An arginine stands out on the surface of mitochondrial glutathione S-transferase 3 from Chlamydomonadales, the target considered here. With a nearby lysine, it forms a positively charged patch at one end of a largely hydrophobic, helical site. An 84-residue minibinder lies across this site with its first two helices. All structures and outcomes described below reflect how a structure prediction model sees the interface, and none comes from an experiment.

The target sequence is: MKFMPVQQVKSPRSLFRSHQALPRDAPRVRTHAAIASAPLTMASAPKEFGLVAGVVAASWMVHHGFMGVKVMQARKKYKVDYPALYATTENCPDAQARKAFNCVQRGHQNSLENQPIFLALLVTAGLKHPITAATAGAIYLVGRVMYMQGYSTGDPDKRMRGSILYAGLFTLVGIVCKWGFQAATALLSK

The starting binder sequence is: SLSEAESLAKSHEKAVDIIAKVYKENVKEVEKDAEKDIEETGDKEGAEAVAKEQKDEFLNNIAFYLAVYLGPQQGQRFRELAAQ

The two are predicted to dock like this:
């Protein structure tokens, strides 16, 4: 049997404040504690941060949806079955088909290798400049679509069709580096 | 606020403008590759089919992801800019 404590029926603050024309809600003393706690939890992100969350969702759709489907299609086309990651002379003896499949797979694997760094920079930059970070993130993701499509032609040099992704990436890096520098200098100037 | 809504709209328009410009540059590259393929193989229909597939993939995928991320109006705006 669990009792809530017979609680602070009247804090000194409740009695003190009842003469200030406040509403007669004595439980406001507990609201003071909740209000003091709430700023610590509510100051975590700017109001536009939902735009960054949208880019996170779009990142999942690009890397795991679009690129995943392209790899699955390449496995069927070139007959490179699971669990092989890459085509080899053993599982794909035709050199041209082997190169074509491995180009598709490299496009996906390179994008997945960079996704954690991208997401970390995106979220971090978004805490400071959410609109700019989300815009840079969108440019990055479209660039990743172009990168993957170029690689999927079977010519590795065509991956540079997606080179605009670096404009998105370097914008995010710039925001995070500047913020880190500003924070360090603020700590040193006392 | 109205100022924050205006800033967001300008940022989205700039992103779509940049992406449309890069799309058009990539289309020119695809068309140049098709011309090289025709010269090397003599297969005009095959080269044009490959070029069409690549241009359609760019257009539709980019427009779709812009619509998902920036809203349907920005996906449509991209399609309009791409057609110019």
């Amino acid at each position: 049997m669990k009792f809530m404590p017979v609680q602070q029926v009247k804090s000194p603050r409740s009695l003190f404040r009842s003469h200030q024309a406040l509403p007669r809600d004595a439980p406001r003393v507990r609201t003071h504690a909740a209000i003091a706690s709430a700023p610590l939890t509510m100051a975590s992100a700017p109001k536009e941060f939902g735009l960054v969350a949208g880019v996170v969702a779009a990142s999942w759709m690009v890397h795991h949806g679009f690129m995943g489907v392209k790899v699955m299609q390449a496995r069927k086309k070139y007959k490179v079955d699971y669990p092989a990651l890459y085509a080899t002379t053993e599982n794909c003896p035709d050199a041209q088909a082997r190169k074509a499949f491995n180009c598709v797979q490299r496009g996906h694997q390179n994008s997945l290798e960079n996704q954690p760094i991208f997401l970390a920079l995106l979220v971090t930059a978004g805490l400071k400049h959410p609109i700019t970070a989300a815009t840079a993130g969108a440019i990055y993701l479209v660039g990743r679509v172009m990168y993957m499509q170029g690689y999927s032609t079977g010519d590795p040099d065509k991956r540079m069709r997606g080179s605009i992704l670096y404009a998105g990436l370097f914008t995010l890096v710039g925001i995070v580096c500047k913020w880190g520098f500003q924070a360090a200098t603020a700590l040193l100037s006392k | 606020s109205l100022s924050e809504a205006e800033s967001l709209a300008k940022s989205h328009e700039k992103a779509v403008d940049i992406i449309a410009k890069v799309y058009k540059e990539n289309v020119k590259e695809v068309e140049k590759d098709a011309e090289k393929d025709i010269e090397e193989t003599g297969d005009k229909e095959g080269a044009e089919a490959v070029a069409k597939e690549q241009k359609d993939e760019f257009l539709n995928n980019i427009a779709f992801y812009l619509a998902v991320y920036l809203g349907p109006q920005q996906g449509q705006r991209f399609r309009e800019l791409a057609a110019q």

In the starting complex, binder helix 1 runs from the target's K47 and E48, past I131, V142 and M146, to the basic pair K158 and R161. Helix 2 returns alongside it, covering the target's Q149, F66, V62 and V55. Each candidate is compared with the reference, meaning the best design up to that point.

The first candidate carries S7E, in helix 1, and its predicted binding is essentially unchanged. The serine only grazes the target's I131, and the glutamate finds no lasting partner. The position appears peripheral, and the starting design remains the reference.

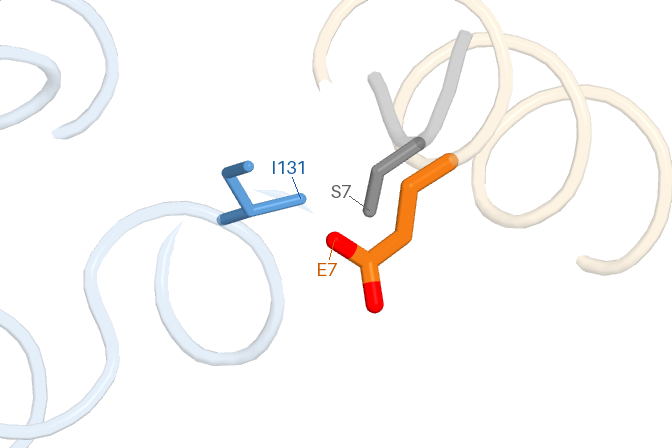
S7E is shown near target I131, with the old side chain in gray, the new one in orange and the target in blue. Throughout, dashed lines are the polar contacts of just the one model drawn; the text follows the consensus of the predictions, so the two can differ.

With D33Q, at the far end of helix 1, predicted affinity decreases. The aspartate forms salt bridges with the target's K158 and R161, whereas the variant cannot be placed with confidence. Glutamine is polar but neutral, so the lost attraction to the basic patch is a likely cause. D33 stays.

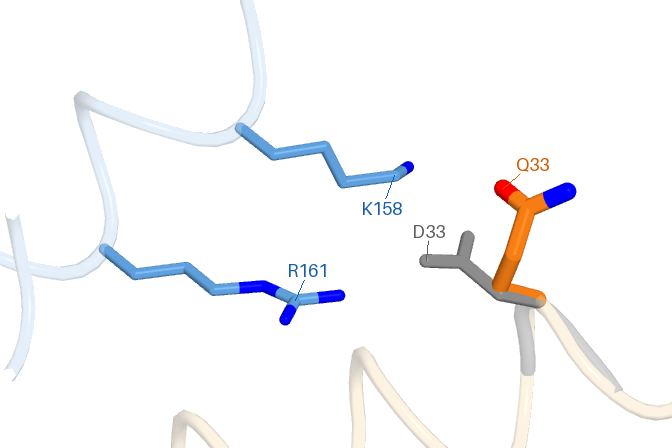
D33Q is shown with target K158 and R161, the variant superimposed on the earlier design's pose.

Q54E, in helix 2, scores about level with the reference and is not adopted. The glutamine hydrogen-bonds to the target's R161. A glutamate could in principle form a salt bridge there, but its modelled placement is uncertain, and the contacts do not explain the tie.

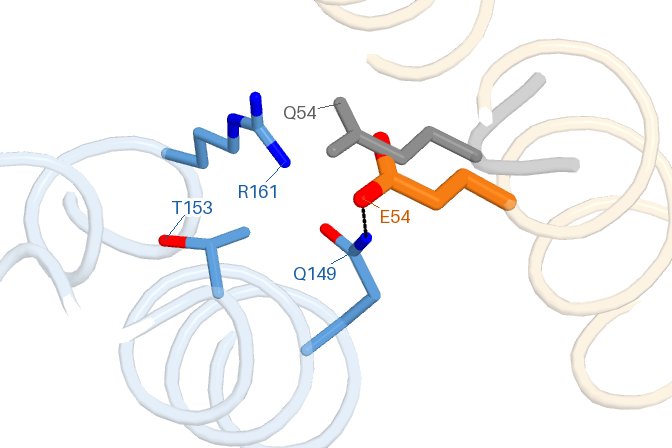
Q54E is shown beside target Q149, T153 and R161.

The predicted effect of I19Y, midway along helix 1, is negative. The isoleucine rests against the target's V142, while the tyrosine variant has no reliable pose. A large ring with a polar tip may fit poorly on this aliphatic surface, and the substitution is dropped.

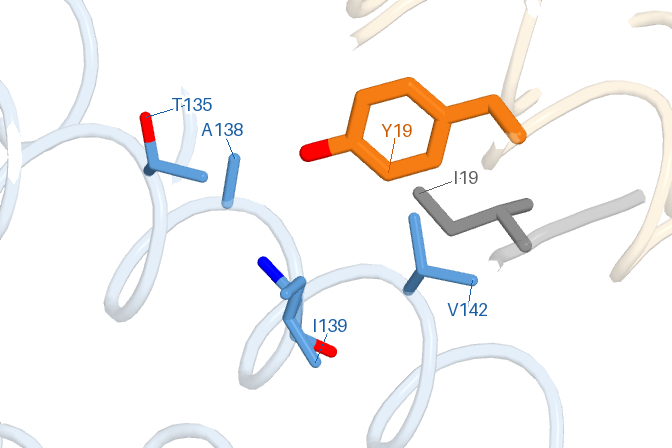
I19Y is shown among target T135, A138, I139 and V142.

A candidate combining I19L and E29P, both in helix 1, scores below the reference. The original residues supply the contact with target V142 and a salt bridge to target R161, respectively, and neither replacement is confidently positioned. Proline removes the charge and tends to break helices, while leucine alters the shape of a hydrophobic contact. Either could be responsible, and neither is kept.

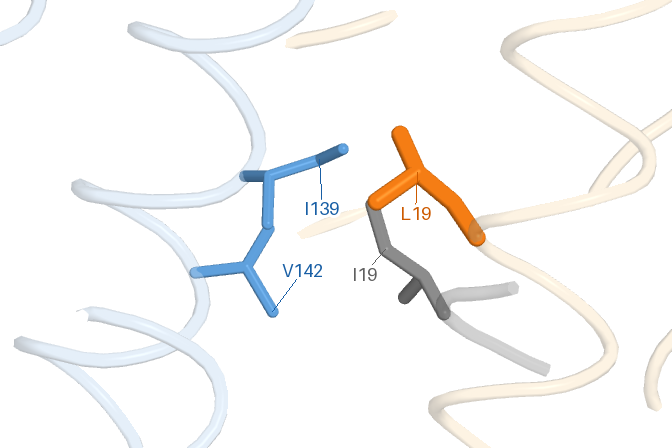
I19L is shown against target I139 and V142.

V22M, also in helix 1, is expected to give a weaker binder. The compact valine nestles against the target's M146 and I164, but with methionine the binding geometry becomes uncertain. The space may be too shallow for a longer side chain, and valine is retained.

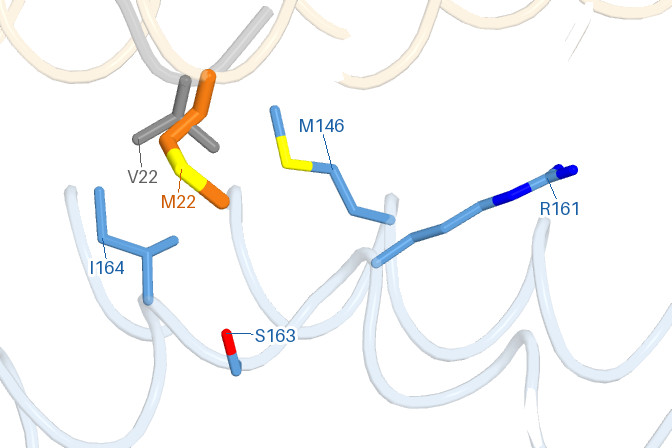
V22M is shown with target M146, R161, S163 and I164.

With F58L, in helix 2, predicted binding is much stronger. The phenylalanine lies against the target's M146, Q149 and R161. Leucine keeps M146 and Q149 but leaves the arginine, and the binder's E29 gains a salt bridge to target K158. One interpretation is that the smaller side chain preserves the useful packing while letting the basic patch settle against helix 1. This candidate becomes the reference.

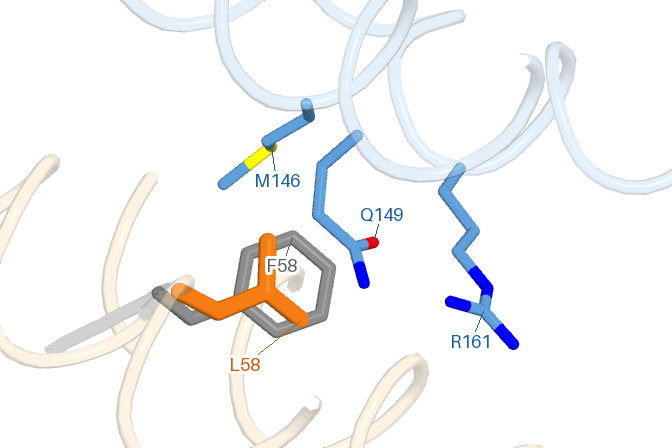
F58L is shown beside target M146, Q149 and R161.

On that background, E29D increases predicted affinity greatly. Both acids form salt bridges from helix 1 to the target's K158 and R161, but the aspartate also packs against K158. Being a methylene shorter, it probably holds the same charge in a closer, less flexible arrangement. The new reference carries F58L and E29D.

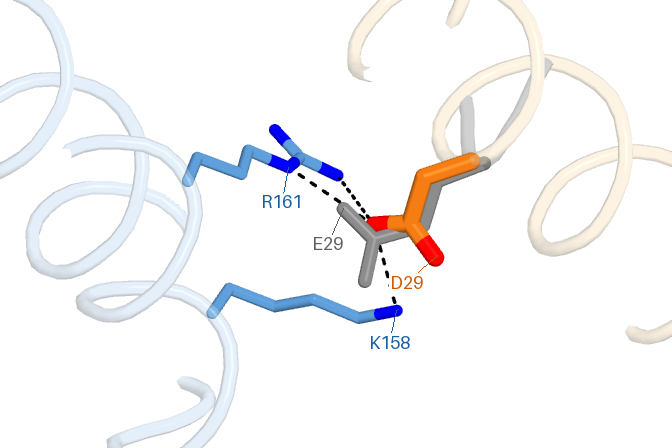
E29D is shown with target K158 and R161.

At the same position, D29Q scores far below the reference. The aspartate's salt bridges and packing disappear, and the glutamine makes no persistent contact. Near the other end of helix 1, the binder's L8 also loses touch with target I131. Since both acids engage the basic patch and the amide does not, negative charge appears to matter here. D29 is kept.

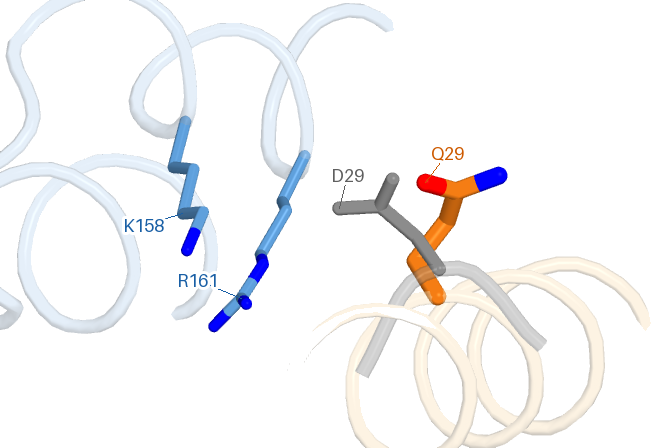
D29Q is shown with target K158 and R161.

Pairing E4S in helix 1 with Y69M in helix 2 has a large positive predicted effect. The binder's E4 forms a salt bridge to target K47 but sits close to the like-charged E48, and serine trades both for a hydrogen bond to E48. The tyrosine covers the target's G54, V55, A134 and A138, whereas methionine contacts V55, A58, A138 and L141. Elsewhere, binder I19 gains contact with target I139, and binder E57 with target F66. Relief of repulsion and a more adaptable hydrophobic side chain are both plausible explanations, though their contributions cannot be separated. Both substitutions enter the reference.

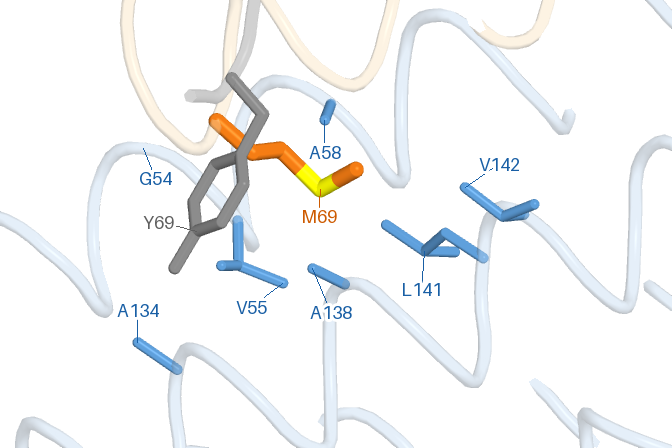
Y69M is shown among target G54, V55, A58, A134, A138, L141 and V142.

When D29E is combined with Y65I, in helix 2, predicted binding is weaker. In place of the aspartate's salt bridges, the glutamate merely brushes target R161. The tyrosine hydrogen-bonds to the backbone of target M61 and spreads over M61, V62, F66 and V145, while isoleucine reaches only V62 and V142. Binder E57 gains packing against target K70, but binder I18, Q54 and L66 lose their respective contacts with target I164, R161 and V142. The earlier comparison at position 29 suggests that D29E contributes, so the cost of Y65I alone is unknown. The reference stands.

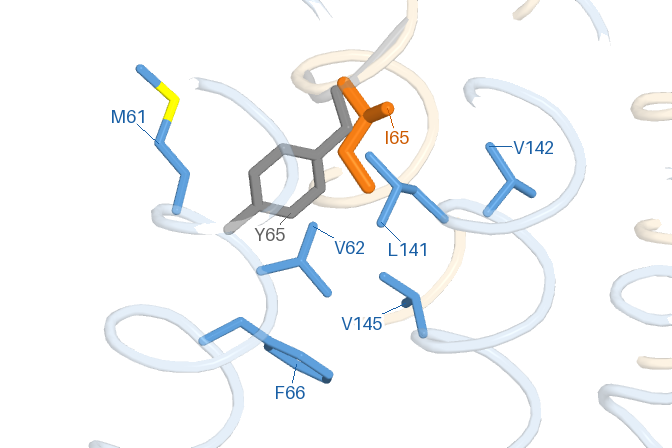
Y65I is shown among target M61, V62, F66, L141, V142 and V145.

Q54N leaves predicted affinity about where it was. The shorter amide gives up the hydrogen bond to target R161 and only skims Q149. Together with Q54E, this suggests that the glutamine's hydrogen bond adds little. The substitution is not carried forward.

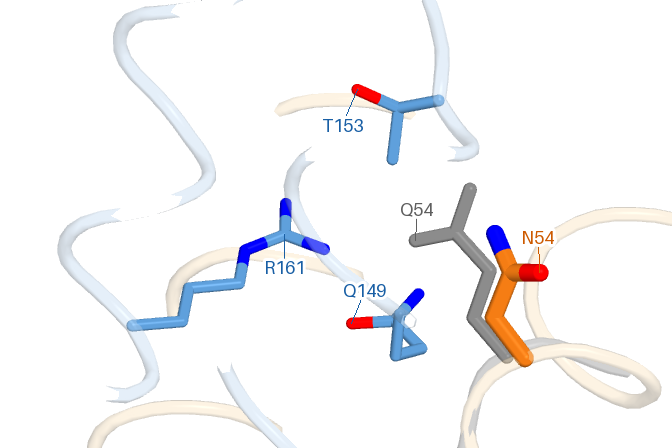
Q54N is shown beside target Q149, T153 and R161.

The candidate with N26W, in helix 1, is expected to be a much weaker binder. The asparagine both lies against target R161 and hydrogen-bonds to its backbone, and tryptophan keeps only the packing. Binder I19, Q54 and E57 also lose their respective contacts with target I139, R161 and F66. Such scattered losses suggest that the bulky ring shifts both helices on the target. N26 remains.

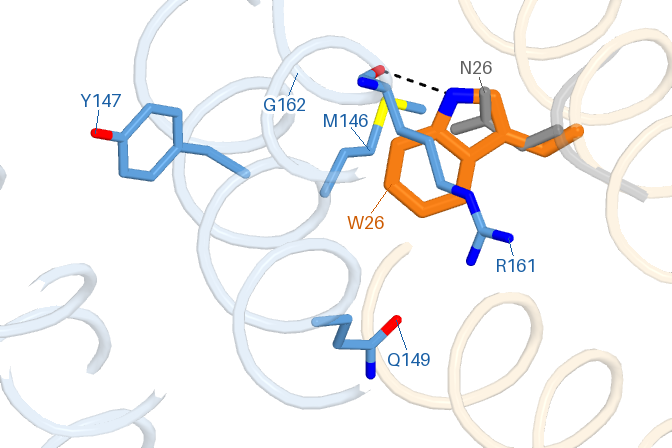
N26W is shown with target M146, Y147, Q149, R161 and G162.

Introducing S4R and V30D together in helix 1 decreases predicted affinity. Arginine replaces the serine's hydrogen bond to target E48 with a salt bridge. The new aspartate pairs with target K158 and R161, where valine hardly reached R161. However, binder D29 loses its own salt bridges to that pair, and binder I19 parts from target I139. D30 may therefore compete with a better-placed acid, although an effect of S4R cannot be excluded. Neither substitution is retained.

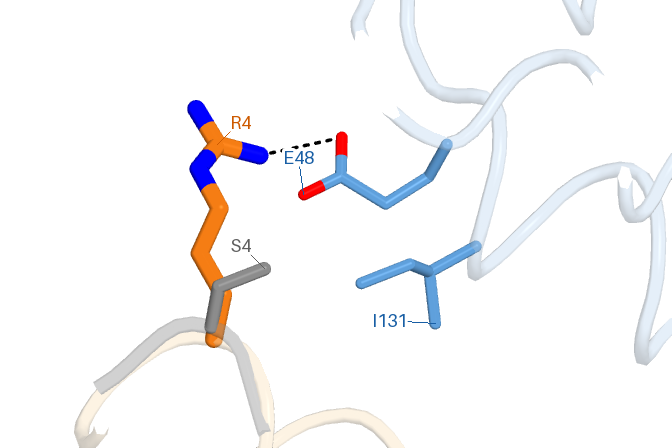
S4R is shown near target E48 and I131.

E57Q with L66G, both in helix 2, scores far below the reference. The glutamate forms a salt bridge to target K70 and leans on F66, and the leucine contacts target V142. The variant yields no dependable pose. Glutamine removes a charge, while glycine removes a hydrophobic side chain and tends to destabilize helices, so either or both may account for the result. The pair is set aside.

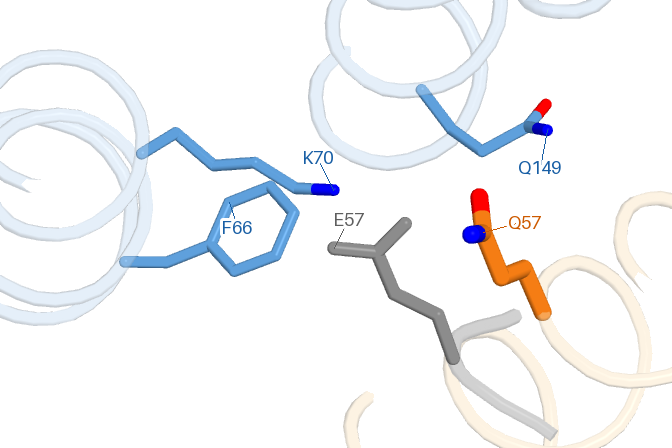
E57Q is shown beside target F66, K70 and Q149.

The best design of the series therefore carries E4S, E29D, F58L and Y69M, and its predicted binding is much stronger than that of the start, with a confidently modelled interface.

Its sequence is: SLSSAESLAKSHEKAVDIIAKVYKENVKDVEKDAEKDIEETGDKEGAEAVAKEQKDELLNNIAFYLAVMLGPQQGQRFRELAAQ

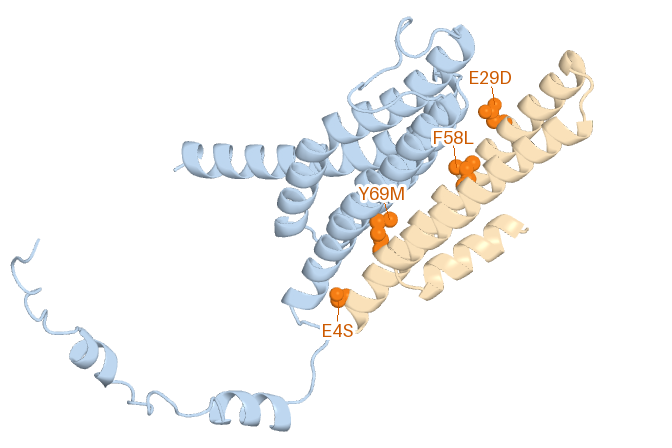
The whole final complex is shown with the target in pale blue, the binder in pale orange and the side chains that differ from the start as orange spheres.

Against this target, the predictions favor a closely fitted hydrophobic core bordered by well-placed polar groups. The target's K158 and R161 are best met by aspartates at binder positions 29 and 33, with a compact asparagine at 26 reaching the arginine's backbone. Over the target's I139, V142, M146 and I164, the preferred binder residues are modest aliphatic ones, namely I19, V22 and L58. The favored design also places S4 by target E48, E57 by target K70, and Y65, L66 and M69 on the hydrophobic face, although these positions are varied only in pairs. Binder positions 7 and 54 appear tolerant of the substitutions tried. The predictions argue against neutralizing the acids that face the basic patch and against adding bulk at 19, 22, 26 or 58. More tentatively, they disfavor a competing acid at 30 and proline or glycine within the binding helices.